Mutations in a nanobody directed at an anti-anti-sigma factor

The target is an anti-anti-sigma factor from Gammaproteobacteria.

Target sequence: MNSGKILAAEYDRIPVLKLVGDVRVLMSSTIDNYFHTLYSRAILDAMIVDLSETRGIDSTALGLLAKMAIQLRNRFNVKPSIISTNPDITKILKGMSFDIIFDIVEEPFAEEAEFGELNPISEPDEAIKKKVIVAHQALMTLSEENKLEFQDLVSALKNN

Starting nanobody, numbered sequentially rather than by an antibody scheme: QVQLVESGGGLVQPGGSLRLSCAASGFLLRYFNMGWFRQDPGKEREFVAALIRVDDSTAYADSVKGRFTISRDNAKNTLYLQMNNPKPEDTAVYYCARFHAQGDPGDEESYEYWGQGTQVTVSS

Modelled complex:
């Protein structure tokens, strides 16, 4: 399996985040830091997350995407788009109610953009644990099914 | 290069129908809010309709509500304005435009790219 990559670009002033390969908790600090840069913008008309080259994505990464979508709605009244051309990934997204917070696009992004790889960010284990908790809490807000799925995990992480 | 090209204008009788098209190139229409404006000679452009990309929610000028419908076909990268029951006062050059900012969709200053327009004439 390929290690994951986190690529970013601007498409006509729209930020595009592309996640390649297996997206795991070790990438969470880099992803979350990138999302923080979006919140500092004066104007944000749209946001695109491109999962067309994503082979696997864990629930922490999904939770960070959910947290970002909630923040963009609150700060800018923007619903971001998520590109998912792999039916297995699309099924995971819809199963977690991502269609409520994202416009799910099942066609590839057909525009050229100049992607650059984000610099990895390393954080202590305790900071990563907090991100895992917050990510799963965000997932839990999307549906009762998500709440039931993740509540025991969140409780276990908070008690250790 | 961003381009917007309107078509489908022409002469229509009152109570008839006409469908305007706006072919977009140089960008994917799906990811942008879009609008239709119209203009009489010597006047400011007047808002007609707007389409919000993520949920296809719409806004209309009061003068066209219930008669005109904005829509799009993402596969053809084309925006539409269906004009039902047009009236002589709907005679104008119609422009499509791409929204730039989180402003009022009725404000022409919120749009950064414009087509060259297509003439609609409603006979009296």
């Amino acid at each position: 399996m390929n290690s994951g990559k986190i690529l970013a670009a601007e498409y006509d002033r729209i930020p595009v985040l592309k996640l390649v390969g297996d997206v795991r908790v070790l990438m969470s600090s880099t992803i979350d830091n990138y999302f923080h840069t979006l919140y500092s913008r004066a104007i944000l008309d749209a946001m695109i997350v491109d999962l067309s080259e994503t082979r696997g994505i864990d629930s922490t990464a999904l939770g960070l995407l959910a947290k970002m979508a909630i923040q963009l709605r609150n700060r800018f009244n923007v619903k971001p788009s998520i590109i998912s051309t792999n039916p297995d990934i699309t099924k995971i997204l819809k199963g977690m109610s991502f269609d409520i917070i994202f416009d799910i696009v099942e066609e590839p992004f057909a525009e050229e953009a100049e992607f650059g790889e984000l610099n990895p960010i390393s954080e202590p284990d305790e900071a990563i644990k907090k991100k895992v908790i917050v990510a799963h809490q965000a997932l839990m807000t999307l549906s009762e099914e998500n709440k039931l799925e993740f509540q025991d995990l969140v409780s276990a992480l908070k008690n250790n | 290069q961003v381009q917007l090209v309107e078509s489908g204008g022409g002469l229509v009788q009152p109570g008839g129908s006409l469908r305007l098209s706006c072919a977009a190139s140089g960008f994917l229409l799906r990811y942008f809010n879009m609008g239709w404006f119209r203009q009489d000679p010597g006047k400011e452009r007047e808002f007609v309709a707007a389409l919000i990309r993520v949920d296809d929610s719409t806004a209309y000028a009061d003068s066209v509500k219930g008669r005109f419908t904005i829509s799009r076909d993402n596969a053809k990268n084309t925006l539409y304005l269906q004009m039902n029951n047009p009236k002589p006062e709907d005679t104008a050059v119609y422009y499509c435009a791409r929204f730039h900012a989180q402003g009022d969709p009725g404000d022409e200053e919120s749009y950064e790219y414009w087509g060259q327009g297509t003439q609609v004439t409603v006979s009296s």

All structures and binding outcomes here are computational predictions, not measurements.

The first mutant combines Arg30→Gly in CDR1 with Gln102→Leu in CDR3, and is predicted to be deleterious relative to the starting baseline. Binder Arg30 originally forms a salt bridge with target Asp103 and rests against target Val105, while binder Gln102 grazes a patch around target Phe76. The mutant cannot be placed reliably on the target. Losing the salt bridge is a plausible cause, but the two effects cannot be separated.

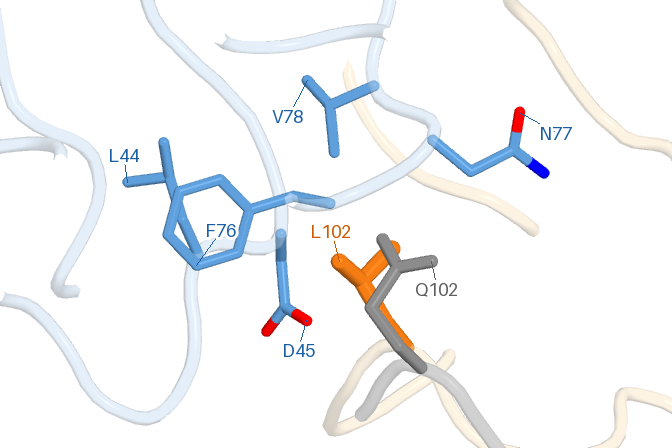
Gln102→Leu, overlaid on the baseline pose near target Leu44, Asp45 and Phe76, with the old side chain gray, the new one orange and target residues blue. The close-ups each come from a single predicted structure, whose polar contacts are dashed; only those that persist from model to model count as bonds in the text.

Pairing Tyr31→Phe with Gln102→Ser is expected to reduce affinity. In the baseline, binder Tyr31 lies against target Ile48, Ser81 and Phe109. Phenylalanine keeps the ring but lacks the hydroxyl, which may matter on this partly polar surface. With no dependable structure for the mutant, neither mutation can be singled out.

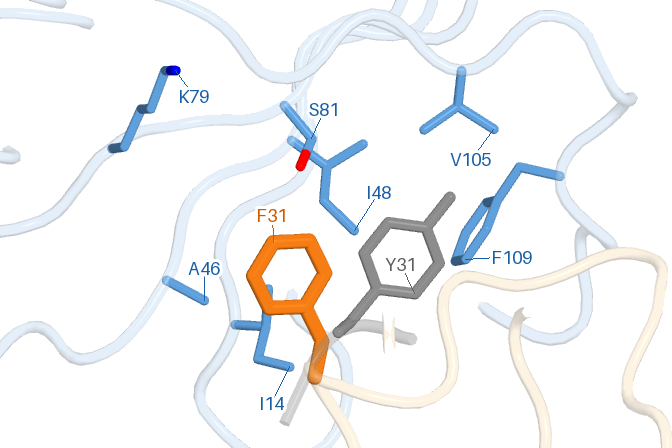
Tyr31→Phe beside target Ile14, Ile48, Ser81 and Phe109.

Tyr31→Met alone is predicted to be deleterious. A flexible thioether replaces the flat ring that meets target Ile48 and Phe109, and no clear binding mode emerges. The result suggests that hydrophobic character alone does not reproduce what tyrosine offers here.

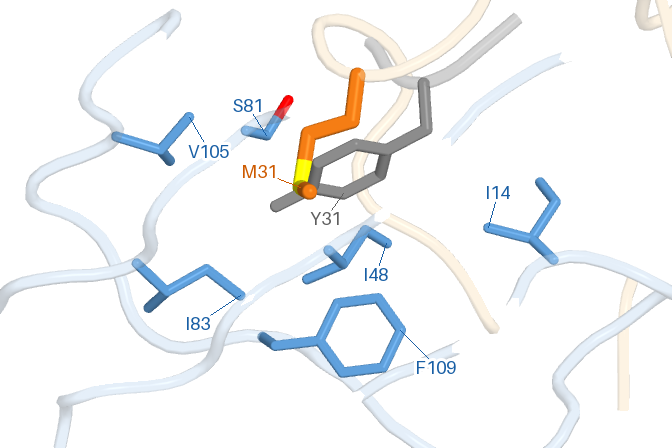
Tyr31→Met among target Ile48, Ser81, Ile83 and Phe109.

When Tyr31→Met is joined by Val54→Gln in CDR2, the predicted effect is neutral. The nanobody adopts a different pose, with its Met31 against target Tyr11, Ile14, Ile48 and Phe109, and its residue 54 moving from target Lys79 to Asp45. Glutamine appears to offset the cost of methionine, perhaps through this rearrangement. The starting design remains the baseline.

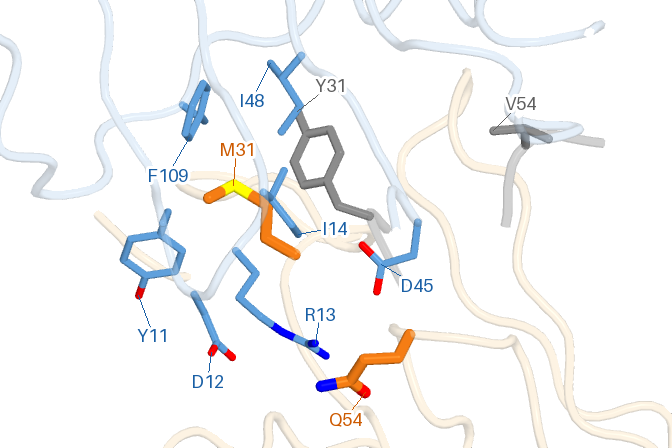
Tyr31→Met and Val54→Gln with target Tyr11, Ile14, Asp45, Ile48 and Phe109.

His100→Arg, in CDR3, is expected to enhance affinity greatly. The histidine hydrogen-bonds to target Arg13, whereas the arginine only brushes target Ile43 and Asp45. Elsewhere, binder Arg53 gains a salt bridge to target Asp103, binder Phe32 meets target Asp45, and binder Val54 meets target Arg73, although binder Leu28 loses its backbone hydrogen bond to target Tyr11. The benefit probably comes from this wider adjustment more than from the arginine's own contacts. This mutant becomes the baseline.

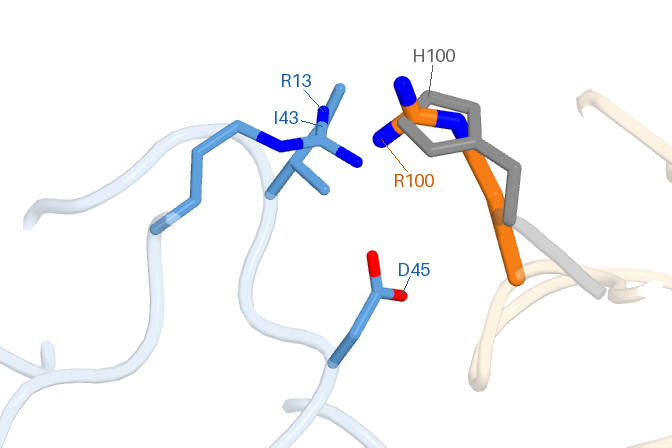
His100→Arg near target Arg13, Ile43 and Asp45, with the earlier binder overlaid on the mutant's pose.

The combination of Leu28→Ile and Arg53→Thr is predicted to be strongly deleterious. Binder Leu28 normally touches target Phe109 and Glu111. Binder Arg53 hydrogen-bonds to target Ser81 and the backbone of target Lys79, and pairs with target Asp103. Threonine, short and uncharged, is unlikely to sustain that network, but the mutant's placement is uncertain and either mutation may contribute.

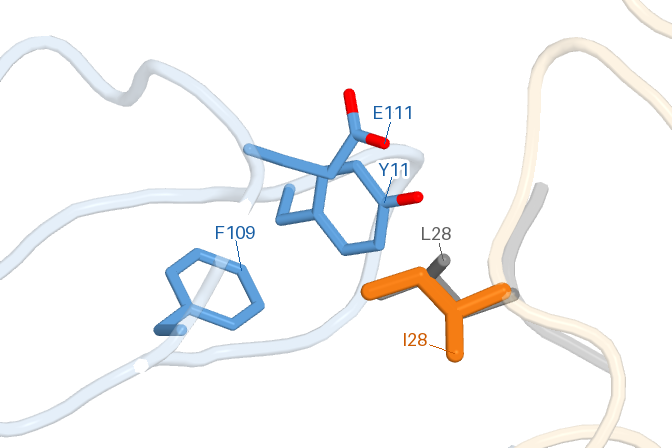
Leu28→Ile beside target Tyr11, Phe109 and Glu111.

Reduced affinity is expected for Leu28→Met with Tyr31→Phe. Binder Met28 recovers the backbone hydrogen bond to target Tyr11, while binder Phe31 keeps target Ile48 but exchanges Ser81 for Val105 and Phe109. The contacts that arrived with His100→Arg disappear, including the salt bridge from binder Arg53 to target Asp103. The new CDR1 contacts seem not to repay those losses.

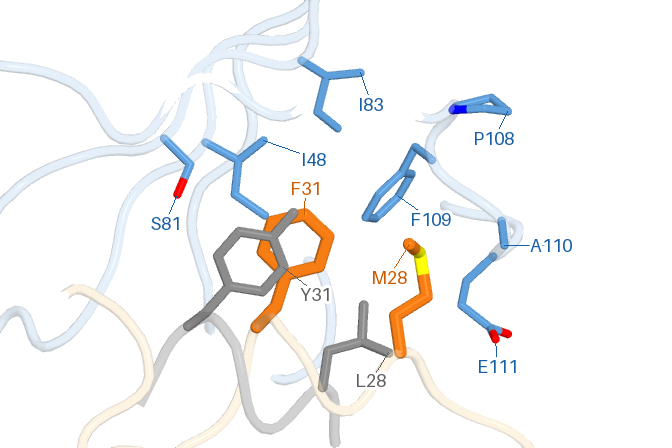
Leu28→Met and Tyr31→Phe with target Ile48, Ser81, Phe109 and Ala110.

Phe27→Arg, in CDR1, is predicted to be beneficial. The phenylalanine scarcely reaches target Asp12, whereas the arginine lies against target Ala110. Binder Leu28 gains contact with target Asp12 and Ile14, and binder Phe32 with target Ala46. A positive side chain may suit this target loop, which carries Glu107 and Glu111, better than an underused aromatic ring. The baseline now holds Arg27 and Arg100.

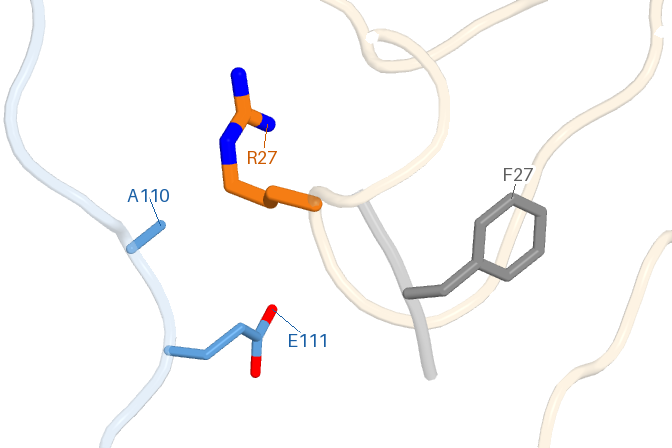
Phe27→Arg near target Ala110 and Glu111, with the earlier binder overlaid on the mutant's pose.

Together, Asp55→Lys in CDR2 and Arg98→His in CDR3 are predicted to be neutral. Binder residue 55 loses a marginal contact with target Arg73. Binder residue 98 gives up its salt bridge to target Asp12, leaves the like-charged target Arg13 and settles against target Asp45. Binder Arg27 takes over both the bridge and the repulsive neighbor, which may explain the balance. Neither mutation is kept.

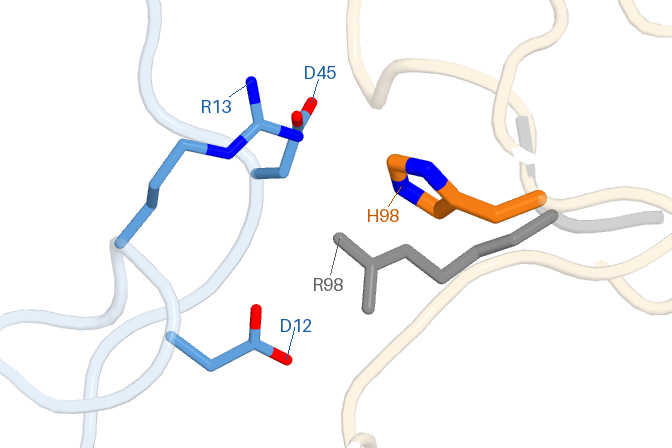
Arg98→His beside target Asp12, Arg13 and Asp45.

A mutant carrying Val54→His and Arg100→Lys is expected to reduce affinity sharply. Binder Val54 fits against target Arg73, Asn77, Val78 and Lys79; histidine retains only the last and adds target Asp103. Binder Ala101 also loses its backbone hydrogen bond to target Asn77. Lysine, like arginine, merely skims target Asp45, so the bulkier residue 54 is the likelier cause, though it is not tested alone.

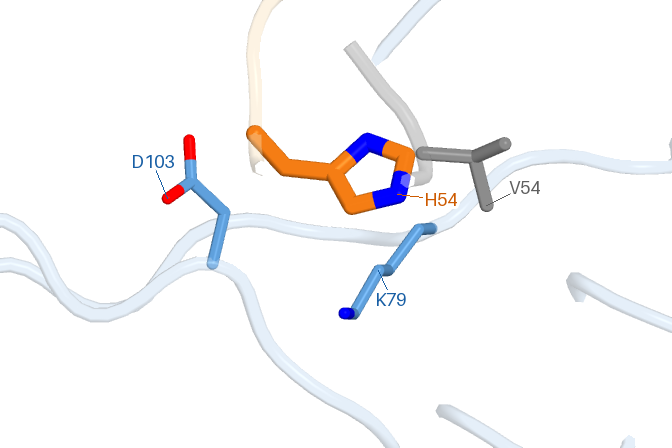
Val54→His near target Lys79 and Asp103, with the earlier binder overlaid on the mutant's pose.

For Arg30→Tyr with Tyr31→Leu, the prediction is strongly deleterious. Binder Tyr30 still touches target Val105 but cannot replace the arginine's salt bridges to target Asp103 and Glu107. Binder Leu31 contacts target Ala46 and Ile48, while target Ser81 loses both its contact with that position and its hydrogen bond from binder Arg53. Nonpolar contact appears a poor substitute for these polar interactions.

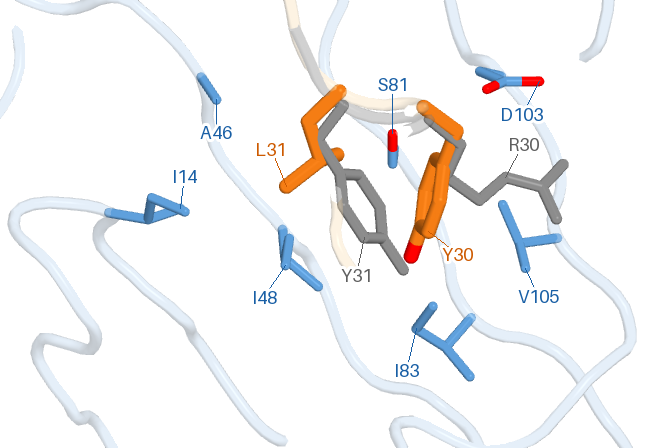
Arg30→Tyr and Tyr31→Leu with target Ala46, Ile48, Ser81, Asp103 and Val105.

Tyr31→Ala with Gln102→Leu is expected to reduce affinity greatly. Binder Leu102 preserves the glutamine's contact with target Phe76, but binder Ala31 hardly reaches the surface the tyrosine covered. Binder Leu28 shifts onto target Ile48 and away from target Tyr11, Asp12 and Ile14. This suggests that CDR1 rearranges around the missing ring, although a cost from Leu102 is not excluded.

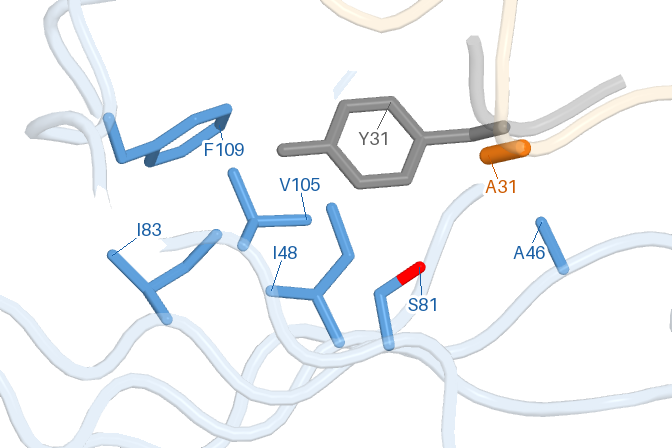
Tyr31→Ala among target Ala46, Ile48, Ser81 and Phe109.

On its own, Arg30→Val is predicted to be strongly deleterious. The salt bridges to target Asp103 and Glu107 vanish along with the packing against target Val105, leaving only a glancing contact with that aspartate. Binder Leu28 also leaves target Asp12. This single mutation points to a need for length and positive charge at position 30.

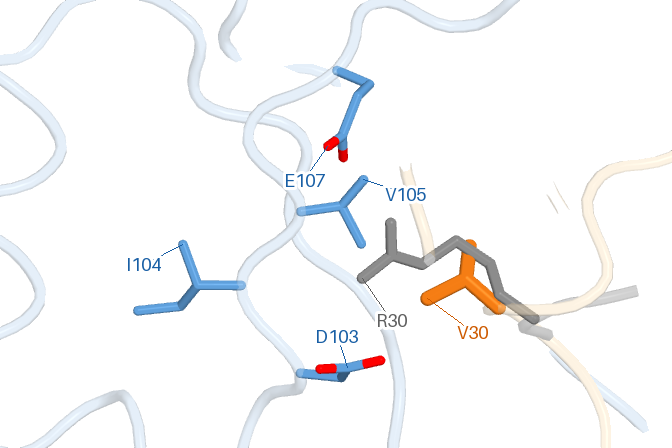
Arg30→Val beside target Asp103, Val105 and Glu107.

A large reduction in affinity is expected from Gln102→Phe. The glutamine lies against target Phe76, where a second aromatic ring might seem a natural partner, yet the mutant has no well-defined pose. The ring may be too bulky or rigid for this spot, but there are no reliable contacts to confirm it.

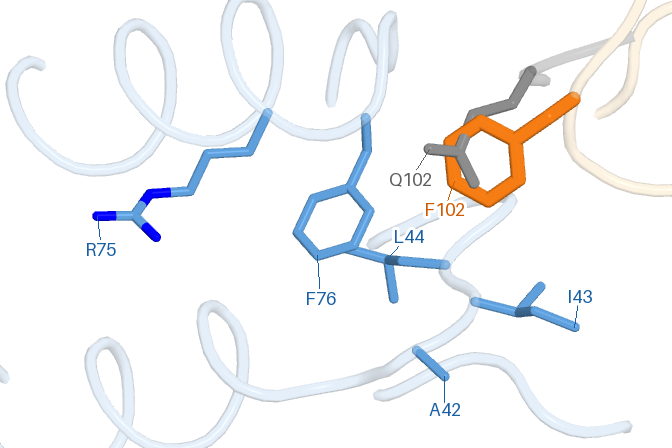
Gln102→Phe, overlaid on the baseline pose near target Leu44, Arg75 and Phe76.

Gln102→Ser is predicted to be neutral. Serine makes only light contact with target Phe76 and Asn77, while binder Arg100 gains a salt bridge to target Asp45. The new bridge may compensate for the reduced packing, and a small polar residue seems acceptable here. The baseline keeps Gln102.

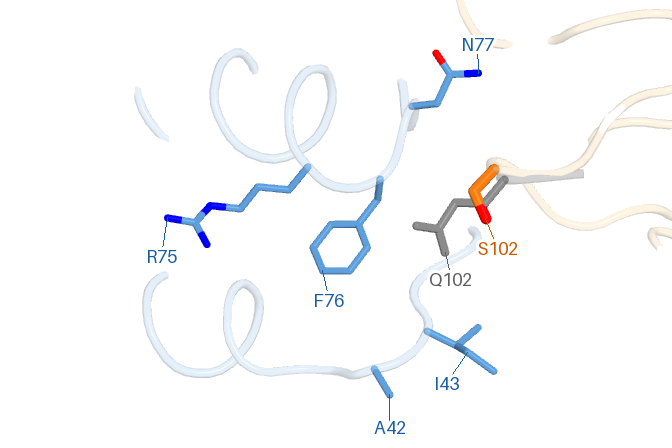
Gln102→Ser beside target Arg75, Phe76 and Asn77.

Arg30→Ala is expected to reduce affinity. Alanine makes no lasting contact, forfeiting the arginine's interactions with target Asp103, Val105 and Glu107. The penalty is smaller than with valine. Lost charge cannot explain that difference, which may reflect an added cost of β-branching in this loop.

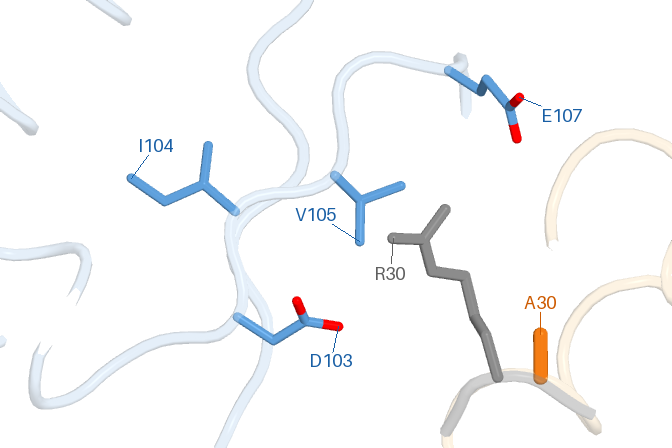
Arg30→Ala beside target Asp103, Val105 and Glu107.

Combining Leu28→Ile with Arg100→Tyr is predicted to be beneficial. Binder Ile28 keeps contact with target Tyr11 but gives up target Asp12, Ile14 and Phe109. Binder Tyr100 rests against target Asp45, which the arginine only grazed. The broad ring may cover this spot better, although neither mutation is isolated. Both enter the baseline.

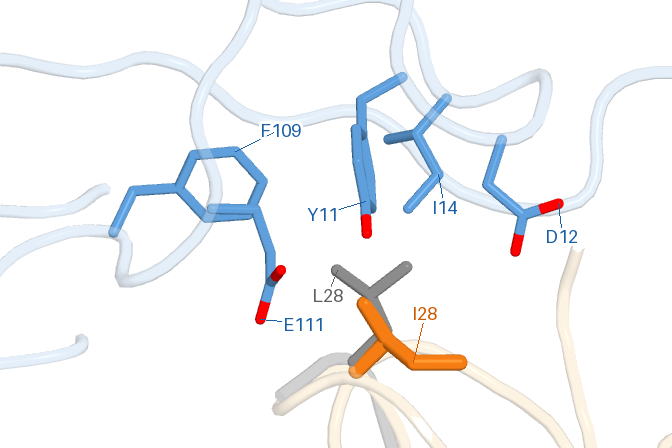
Leu28→Ile with target Tyr11, Asp12, Ile14 and Phe109.

The best design overall carries Phe27→Arg, Leu28→Ile and His100→Tyr. Its interface is modelled with confidence, and its predicted binding is far better than that of the starting nanobody.

Final sequence: QVQLVESGGGLVQPGGSLRLSCAASGRILRYFNMGWFRQDPGKEREFVAALIRVDDSTAYADSVKGRFTISRDNAKNTLYLQMNNPKPEDTAVYYCARFYAQGDPGDEESYEYWGQGTQVTVSS

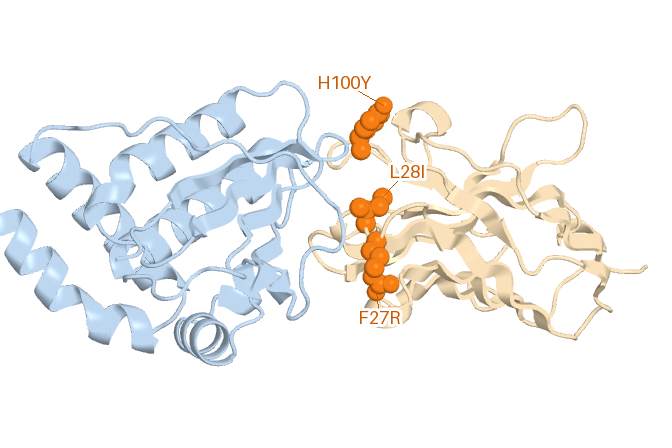
The final complex, with the target pale blue, the binder pale orange, and binder Arg27, Ile28 and Tyr100 as orange spheres.

The predictions favor a binder that meets this target's acidic residues with long, positive side chains. Binder Arg30 and Arg53 both pair with target Asp103, and Arg53 adds hydrogen bonds to target Ser81 and the Lys79 backbone. The evidence is firmest for Arg30, since Arg53 is replaced only alongside another mutation. Arginine is also preferred to phenylalanine at binder position 27, beside target Ala110 and Glu111.

Elsewhere on the binder, the predictions favor tyrosine at 31 against target Ile48 and Ser81, compact valine at 54 against target Arg73, Asn77 and Val78, and polar glutamine or serine at 102 beside target Phe76. Tyrosine at 100, over target Asp45, is favored in company with isoleucine at 28. They argue against small uncharged residues at 30, replacing the tyrosine at 31 and phenylalanine at 102, and less directly against shortening residue 53 or placing histidine at 54.